Sequence changes in a minibinder against a bacterial RidA family protein

Target, a RidA family protein from Bacteria: MTIEGPRSILVSGAPRPIGAYSQAVVTAPGARLVFTAGQIGLDPKTGEVVPGGVGEETGQALRNVAAVLAGASLSLADVVKATVFLADMGDFQAMNEVYGRHFPESPPARSTIAAAGLPRGARVEIEVVAAAPGA

Starting binder: RSEAEELLIETFVELDFIIIDLMDAAKGKPGGEEIRAALSHLRRKSIALNRYLHQAIREATAAARGEEPDFSDIILPSAADIELLRQ

Backbone model:
């Protein structure tokens, strides 16, 4: 028996994913969960939101998430759920292109919504739940 | 967090992103599936190594201070992680 990590669910009774997400993700029995705060594209060295638009901000936000997860010995590969907040839904495609590159294998479940506003005038904010094999 | 711990975290994140970028670059290319499989294997080793070294750094830091190590906020390497590192 080799239960090694989270498993993606795909059922025909729900719409097929049209982007970089899974319909659902099931964690291994006894999995330990890590919940992150939301991260905007803030450069930790300068304290400023990175320039270049939502694509650049998405990359930096995910790097910040990855740094937080690495503090618990986890990586983006361990993410089972992500929530993406956009300042403007018109940025969805640009965000999604960069986001998808960071989950080259089984992507987590995902929700994406537009918010009335984000901190520091950010174009994107990302929070995740990661799961590790049970202790 | 010790300076060694911070360097490990920074280095691991940088390495993981390089692997991710290479997996993306290989996507859809002739021979790309074999490359992606090798990079996937490398990525699993990198994650396992990060867990192993994170634990080792905390053990060393605690020992230098005459204390018991605290692992409560990190994921320790599993038996499968250790086996993967021995390959």
């Amino acid at each position: 028996m080799t239960i090694e990590g989270p498993r993606s669910i795909l059922v025909s009774g729900a719409p097929r994913p049209i982007g970089a997400y899974s319909q659902a993700v099931v964690t291994a029995p006894g999995a330990r969960l890590v919940f992150t705060a939301g991260q905007i594209g803030l450069d930790p060295k300068t304290g400023e939101v990175v320039p270049g638009g939502v694509g650049e901000e998405t990359g930096q936000a995910l790097r910040n998430v990855a740094a937080v997860l690495a503090g618990a010995s986890l990586s983006l590969a361990d993410v089972v759920k992500a929530t993406v907040f956009l300042a403007d839904m018109g940025d969805f495609q640009a965000m999604n292109e960069v986001y998808g590159r960071h989950f080259p294998e089984s992507p987590p479940a995902r929700s994406t919504i537009a918010a009335a506003g984000l901190p520091r005038g950010a174009r994107v904010e990302i929070e995740v739940v990661a799961a590790a094999p049970g202790a | 967090r010790s300076e060694a711990e911070e360097l490990l975290i920074e280095t691991f994140v940088e390495l993981d992103f390089i692997i991710i970028d290479l997996m993306d670059a290989a996507k859809g290319k002739p021979g790309g599936e074999e490359i992606r499989a090798a990079l996937s294997h490398l990525r699993r080793k990198s994650i396992a190594l990060n867990r192993y070294l994170h634990q080792a750094i905390r053990e060393a830091t605690a020992a230098a201070r005459g204390e018991e190590p605290d692992f409560s906020d990190i994921i320790l390497p599993s038996a499968a992680d250790i086996e993967l590192l021995r390959q």

All structures and effects on binding described here are computed, not measured.

(1) The starting binder is the first template, the design against which a variant is judged. It receives p.Arg43Val, p.Arg51Gln and p.His54Thr, all in helix 2. Arg43 rests on target Ala77, Arg51 forms a salt bridge with target Asp78, and both Arg51 and His54 hydrogen-bond to target Ser73. Predicted binding is greatly reduced. Gln51 keeps the bond to the Ser73 backbone but loses the salt bridge, while Val43 and Thr54 scarcely reach their partners. Shorter side chains and lost positive charge are likely causes.

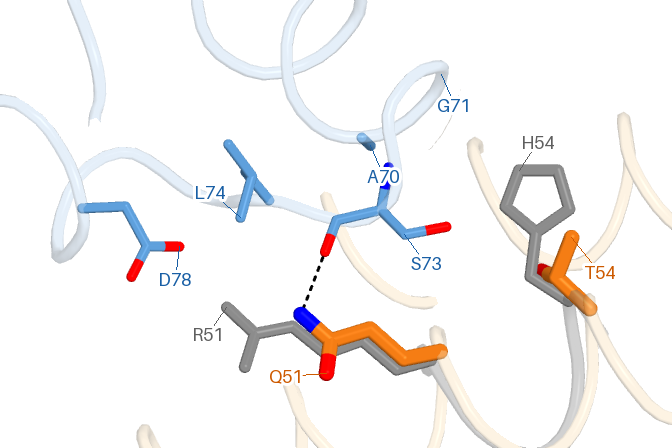
Binder changes p.Arg51Gln and p.His54Thr (old side chains gray, new orange) beside target Ser73 and Asp78 (blue). Only one of the repeated predictions is pictured each time, with dashes for its possible hydrogen bonds; the text follows the consensus of the predictions, so the two can differ.

(2) This variant carries p.Asp24Tyr in helix 1 and p.Asn50Met in helix 2. Asp24 forms a salt bridge with target Arg101, and Asn50 only grazes target Ala70 and Ser73. The predicted effect is positive, and the variant becomes the template. Tyr24 lies against Arg101 without the charge pair, while Met50 settles onto target Ala70, Ser73 and Leu74. The longer, nonpolar methionine plausibly fills space that asparagine leaves open, although either change could supply the gain.

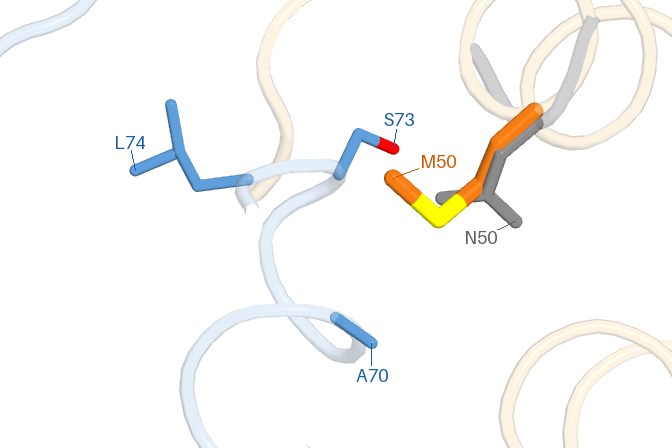
Binder change p.Asn50Met with target Ala70, Ser73 and Leu74.

(3) The changes are p.Arg36Lys in helix 2 and p.Glu83Arg in helix 3. Arg36 hydrogen-bonds to the backbone of target Pro104, whereas Glu83 has no stable target contact. Predicted binding is essentially unchanged, and the template is retained. Lys36 loses the bond, and Arg83 merely brushes target Thr2, suggesting that the Pro104 bond contributes little.

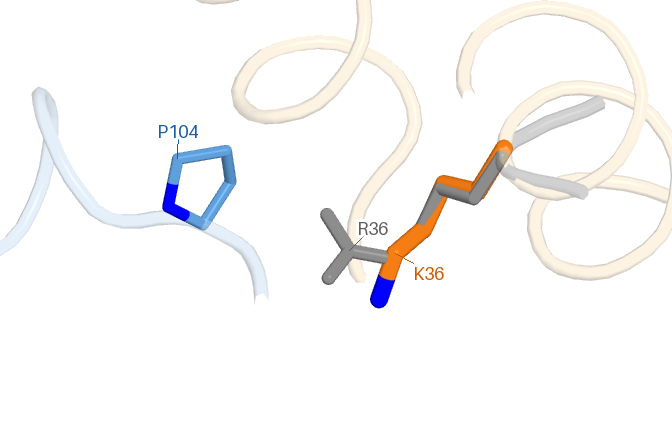
Binder change p.Arg36Lys beside target Pro104.

(4) Helix 2 receives p.Arg43Asn and p.His54Ser. In the template, Arg43 contacts target Ala77 and pairs with target Glu105, while His54 hydrogen-bonds to target Ser73. The combination is expected to reduce affinity sharply and is dropped. Asn43 makes no lasting contact, and Ser54 hardly reaches Ser73. Both replacements are polar but appear too short to take over the original interactions.

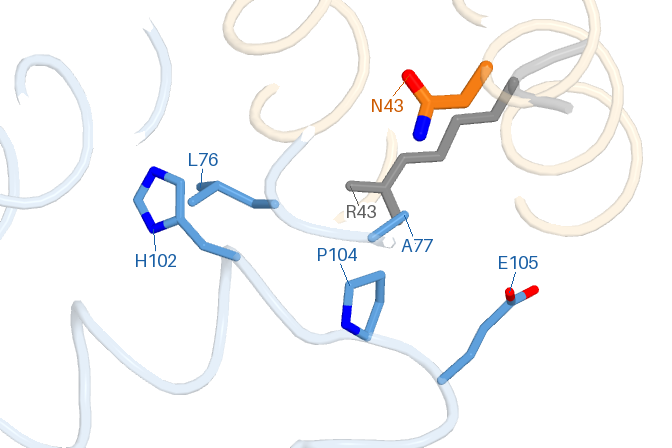
Binder change p.Arg43Asn near target Ala77, Pro104 and Glu105.

(5) Here p.Arg51Ile in helix 2 accompanies the loop change p.Ile75Met. Arg51 engages target Ser73, Asp78 and Pro133; Ile75 lies against target Arg32, Leu74 and Ala132 and shares a backbone hydrogen bond with target Ala72. The predicted effect is strongly negative, so the template stands. Ile51 retains only packing against Ser73. Met75 loses Arg32 but keeps its other contacts and adds a bond from its backbone to Ser73. The likelier cost is at position 51, where isoleucine offers neither charge nor side-chain hydrogen bonding.

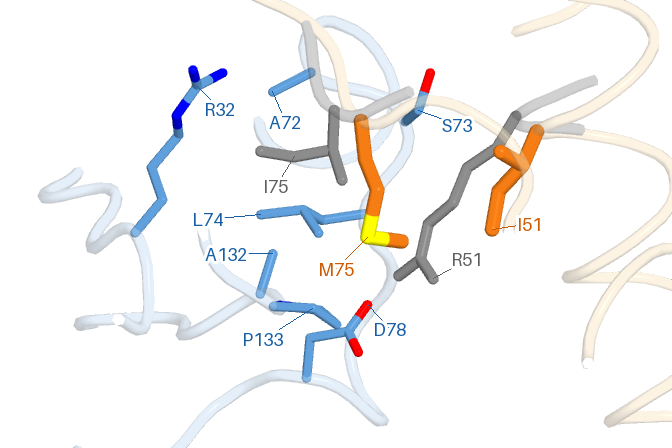
Binder changes p.Ile75Met and p.Arg51Ile with target Arg32, Ala72, Ser73 and Asp78.

(6) Helix 1 receives p.Ile9Lys and p.Glu14Arg. Ile9 covers target Ala70 and Gly71, and Glu14 has no consistent partner on the target. The predicted effect is roughly neutral, and neither change is kept. Lys9 still touches Ala70, while Arg14 remains unengaged. The hydrocarbon portion of lysine may stand in for isoleucine on this small nonpolar patch.

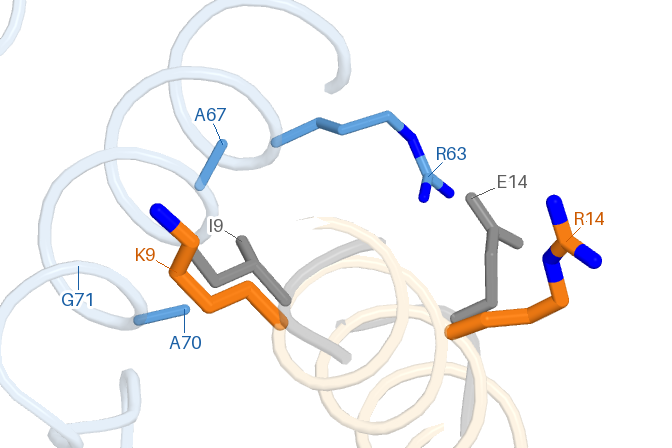
Binder changes p.Ile9Lys and p.Glu14Arg with target Arg63, Ala70 and Gly71.

(7) This variant combines p.Phe17Tyr and p.Ile20Val in helix 1 with p.Arg51Ile in helix 2. On the target, Phe17 contacts Arg63, Ala66, Leu76 and His102; Ile20 contacts His102 and Pro104; and Arg51 bonds to Ser73 and Asp78. Predicted binding is reduced, leaving the template in place. Tyr17 keeps only Arg63 and His102, Val20 keeps only Pro104, and Ile51 skims Ser73. Thinner packing and the missing charge may both contribute.

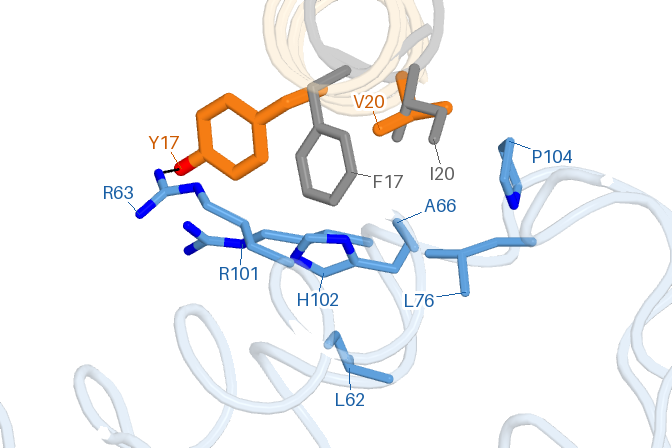
Binder changes p.Phe17Tyr and p.Ile20Val with target Arg63, Ala66, His102 and Pro104.

(8) The changes are p.Arg1Glu at the N-terminus, p.Met23Trp in helix 1 and p.Ser72Gln in a loop. Arg1 bonds to the backbone of target Gly71, Met23 rests on target Pro104 and Glu105, and the Ser72 backbone bonds to target Arg32. These changes are expected to reduce affinity and are not kept. Glu1 disengages, Trp23 retains only Pro104, and Gln72 preserves the backbone bond. Binder Arg36 and Arg43 also lose their links to Pro104 and Glu105, possibly because the bulky indole disturbs this target loop.

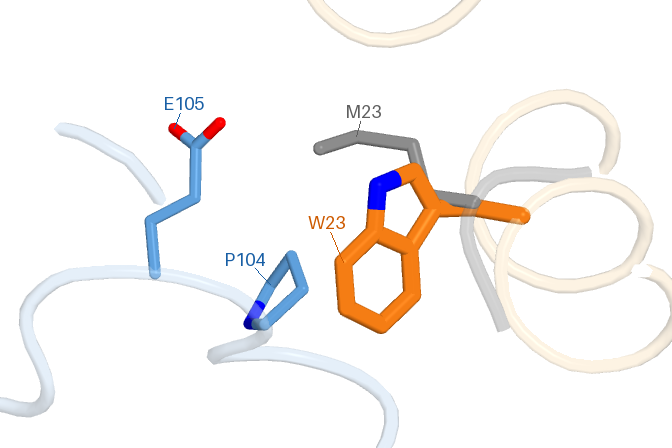
Binder change p.Met23Trp beside target Pro104 and Glu105.

(9) Here p.Phe17Met in helix 1 joins the loop changes p.Asp73Thr and p.Ile75Gln. Phe17 spans target Arg63, Ala66, Leu76 and His102; Asp73 grazes target Arg32, Gly71 and Ala72; and Ile75 engages target Arg32, Ala72, Leu74 and Ala132. Predicted binding is improved, making this the new template. Met17 keeps Arg63 and His102, Thr73 remains marginal, and Gln75 exchanges Arg32 for target Ser73 while preserving the backbone bond to Ala72. Binder Phe12 gains target Ala70 and Ser75, and binder Val13 gains target Ala67. Flexible methionine may let helix 1 seat better, but no single change can be credited.

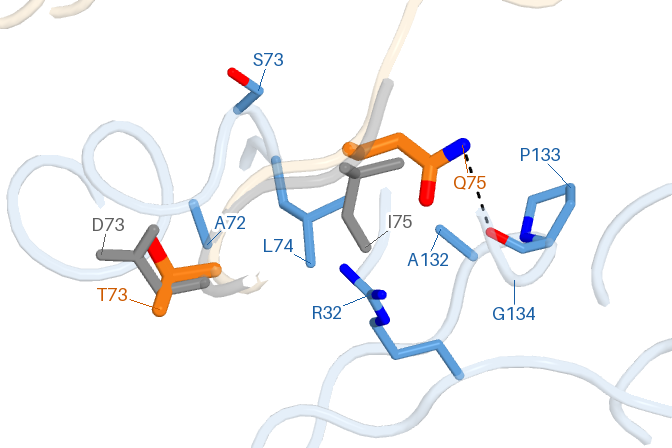
Binder changes p.Ile75Gln and p.Asp73Thr with target Arg32, Ala72, Ser73 and Ala132.

(10) This variant carries p.Ile9Ala in helix 1, with p.Arg43Lys and p.Arg58Ser in helix 2. Ile9 covers target Ala70 and Gly71, Arg43 engages target Ala77 and Glu105, and Arg58 brushes Gly71. The predicted effect is strongly negative, and the template is retained. Ala9 keeps only Ala70, Ser58 has no lasting contact, and the packing newly gained by binder Phe12 and Val13 disappears. Lys43 forms no salt bridge, suggesting that charge alone may not replace arginine's reach and broad guanidinium group.

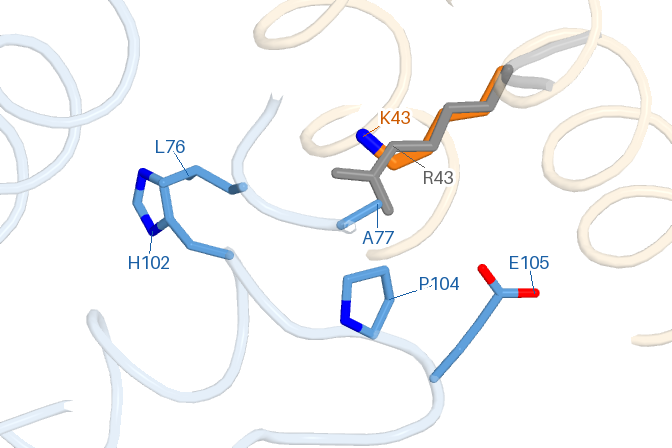
Binder change p.Arg43Lys near target Ala77 and Glu105.

(11) The changes are p.Glu14Pro in helix 1 and p.Arg51Ser in helix 2. Glu14 lacks a stable partner, while Arg51 bonds to target Ser73 and Asp78. Predicted binding is reduced, and the variant is set aside. Pro14 is likewise unengaged, and Ser51 only just reaches Ser73. Lost charge near Asp78 is a plausible cause, and proline may also strain the helix.

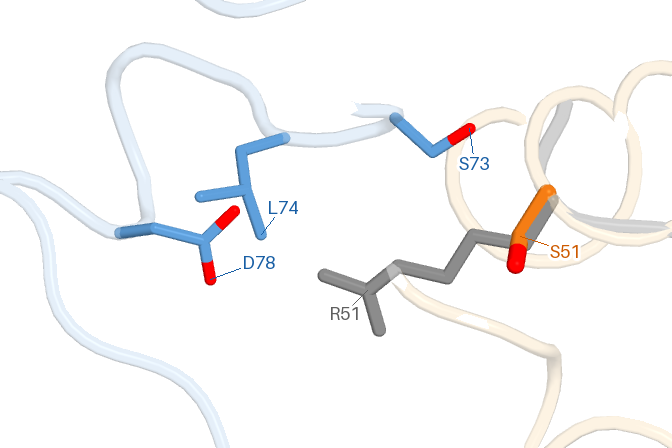
Binder change p.Arg51Ser with target Ser73, Leu74 and Asp78.

(12) Here p.Tyr24Trp in helix 1 accompanies p.Arg51Lys in helix 2. Tyr24 lies against target Arg101, and Arg51 bonds to target Ser73 and Asp78. Affinity is expected to stay about the same, so the template remains. Trp24 preserves the Arg101 packing, but Lys51 loses both bonds. The contacts do not explain this tolerance: a positive charge near Asp78 may suffice, or tryptophan may offset a loss.

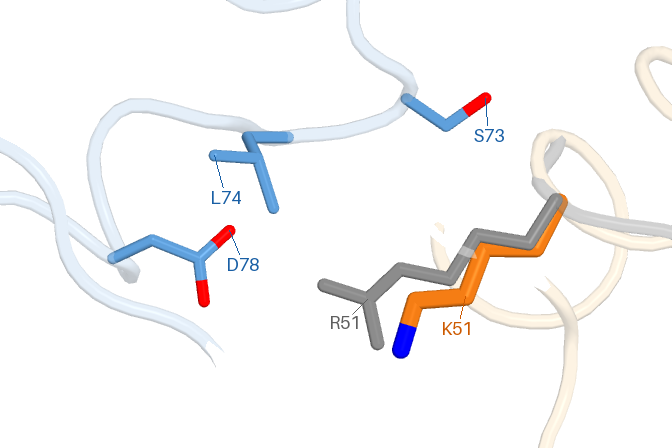
Binder change p.Arg51Lys with target Ser73, Leu74 and Asp78.

(13) This variant pairs p.Ile20His in helix 1 with p.Arg51Asn in helix 2. Ile20 sits on target His102 and Pro104, while Arg51 engages target Ser73 and Asp78. Predicted binding is greatly reduced, and both changes are dropped. His20 keeps that packing, adds target Leu76 and hydrogen-bonds to His102; Asn51 bonds to Ser73 without a salt bridge. The added contacts probably cannot repay the lost charge or the cost of burying a polar ring.

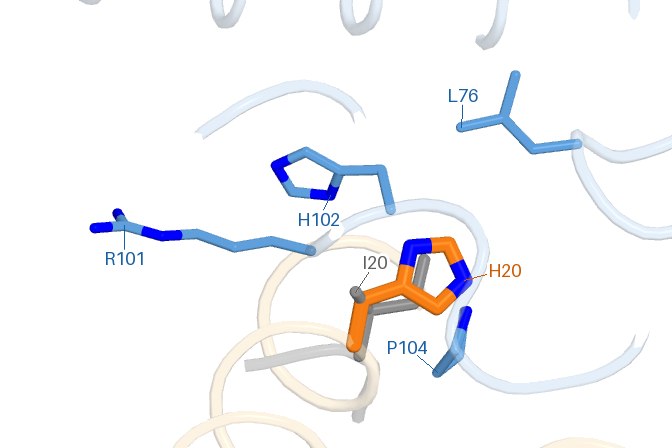
Binder change p.Ile20His with target Leu76, His102 and Pro104.

(14) The changes are p.Met17Lys in helix 1 and p.Met50Ile in helix 2. Met17 contacts target Arg63 and His102, and Met50 covers target Ala70, Ser73 and Leu74. The predicted effect is negative, so the template stands. Lys17 scarcely touches its partners, and Ile50 reaches only Ala70. Lysine may be repelled by Arg63, while branched isoleucine seems to lack methionine's reach.

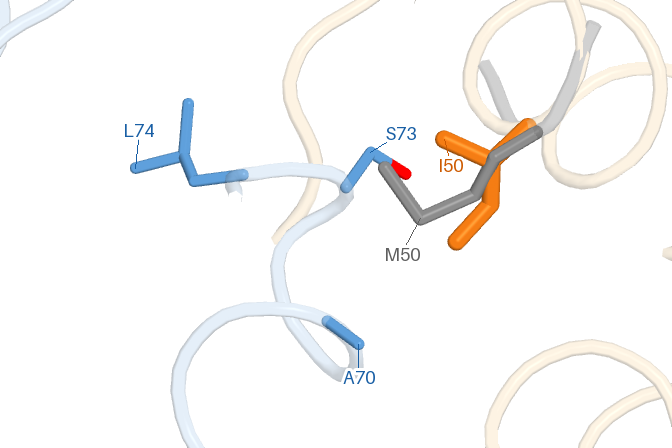
Binder change p.Met50Ile beside target Ala70, Ser73 and Leu74.

(15) Helix 2 receives p.Ser40Gln and p.Met50Asp. Ser40 hydrogen-bonds to target Glu105, and Met50 covers target Ala70, Ser73 and Leu74. The pair is expected to reduce affinity and is not adopted. Gln40 keeps the bond and adds packing, but Asp50 only grazes Ser73, and binder Ile47 leaves target Ser75. A short carboxylate is probably ill suited to this largely nonpolar patch.

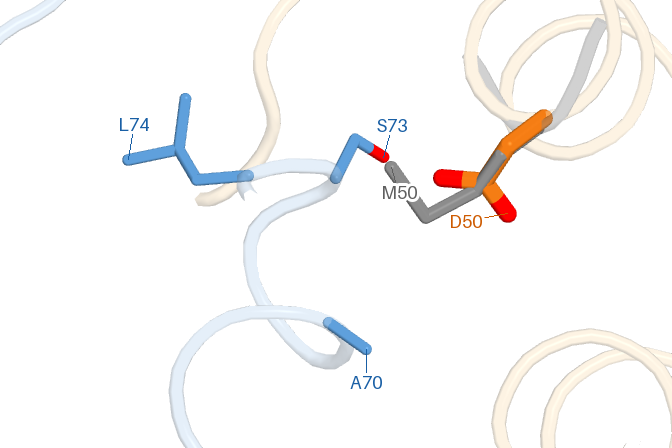
Binder change p.Met50Asp beside target Ala70, Ser73 and Leu74.

(16) This variant carries p.Arg1Ser at the N-terminus and p.Ile20Leu in helix 1. Arg1 has no stable target contact in this template, and Ile20 rests on target His102 and Pro104. Predicted binding is improved, and the variant becomes the template. Ser1 stays free, and Leu20 keeps the same partners. Elsewhere, binder Ile9 gains target Ala67 and binder Glu14 pairs with target Arg63, while binder Phe12 loses its packing and Arg43 its salt bridge. Leucine may suit the helix or the surface better, but these mixed shifts give no clear explanation.

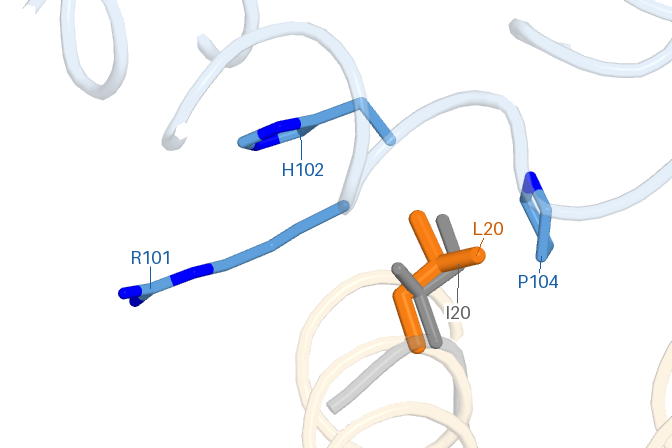
Binder change p.Ile20Leu with target Arg101, His102 and Pro104.

The best design combines the changes of variants 2, 9 and 16. Its predicted binding is greatly improved over the start, and its interface is modelled with confidence.

Final binder: SSEAEELLIETFVELDMIILDLMYAAKGKPGGEEIRAALSHLRRKSIALMRYLHQAIREATAAARGEEPDFSTIQLPSAADIELLRQ

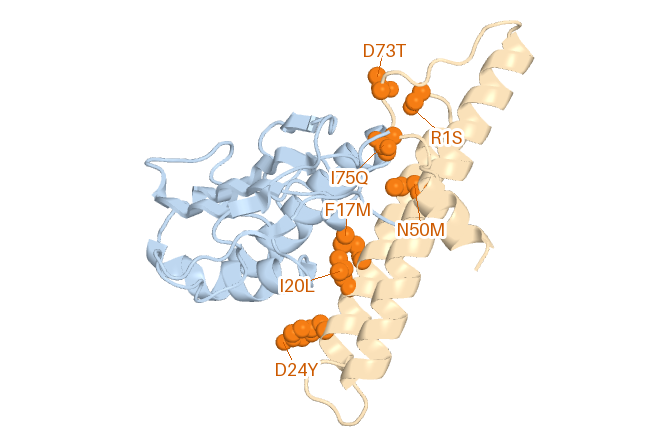
The final complex, with the target pale blue, the binder pale orange and side chains that differ from the start as orange spheres.

Because changes are always tested in groups, preferences at single positions are inferences. On binder helix 1, the predictions favor largely nonpolar packing: Ile9 and Val13 against the target's alanine-rich helix, Met17, Leu20 and Met23 over target His102 and Pro104, and an aromatic residue at 24 against target Arg101. On helix 2, they favor arginine at 43 beside target Ala77, a long nonpolar methionine at 50, a positive charge at 51 near target Asp78, and histidine at 54 bonding to target Ser73. Binder Ser40 and Ile47 add contacts with target Glu105 and Ser75, and binder loop residues 72 to 75 use their backbone to hold target Arg32 and Ala72. The predictions disfavor variants that replace Arg43, neutralize position 51, shorten Met50 or His54, or place lysine at 17 or histidine at 20.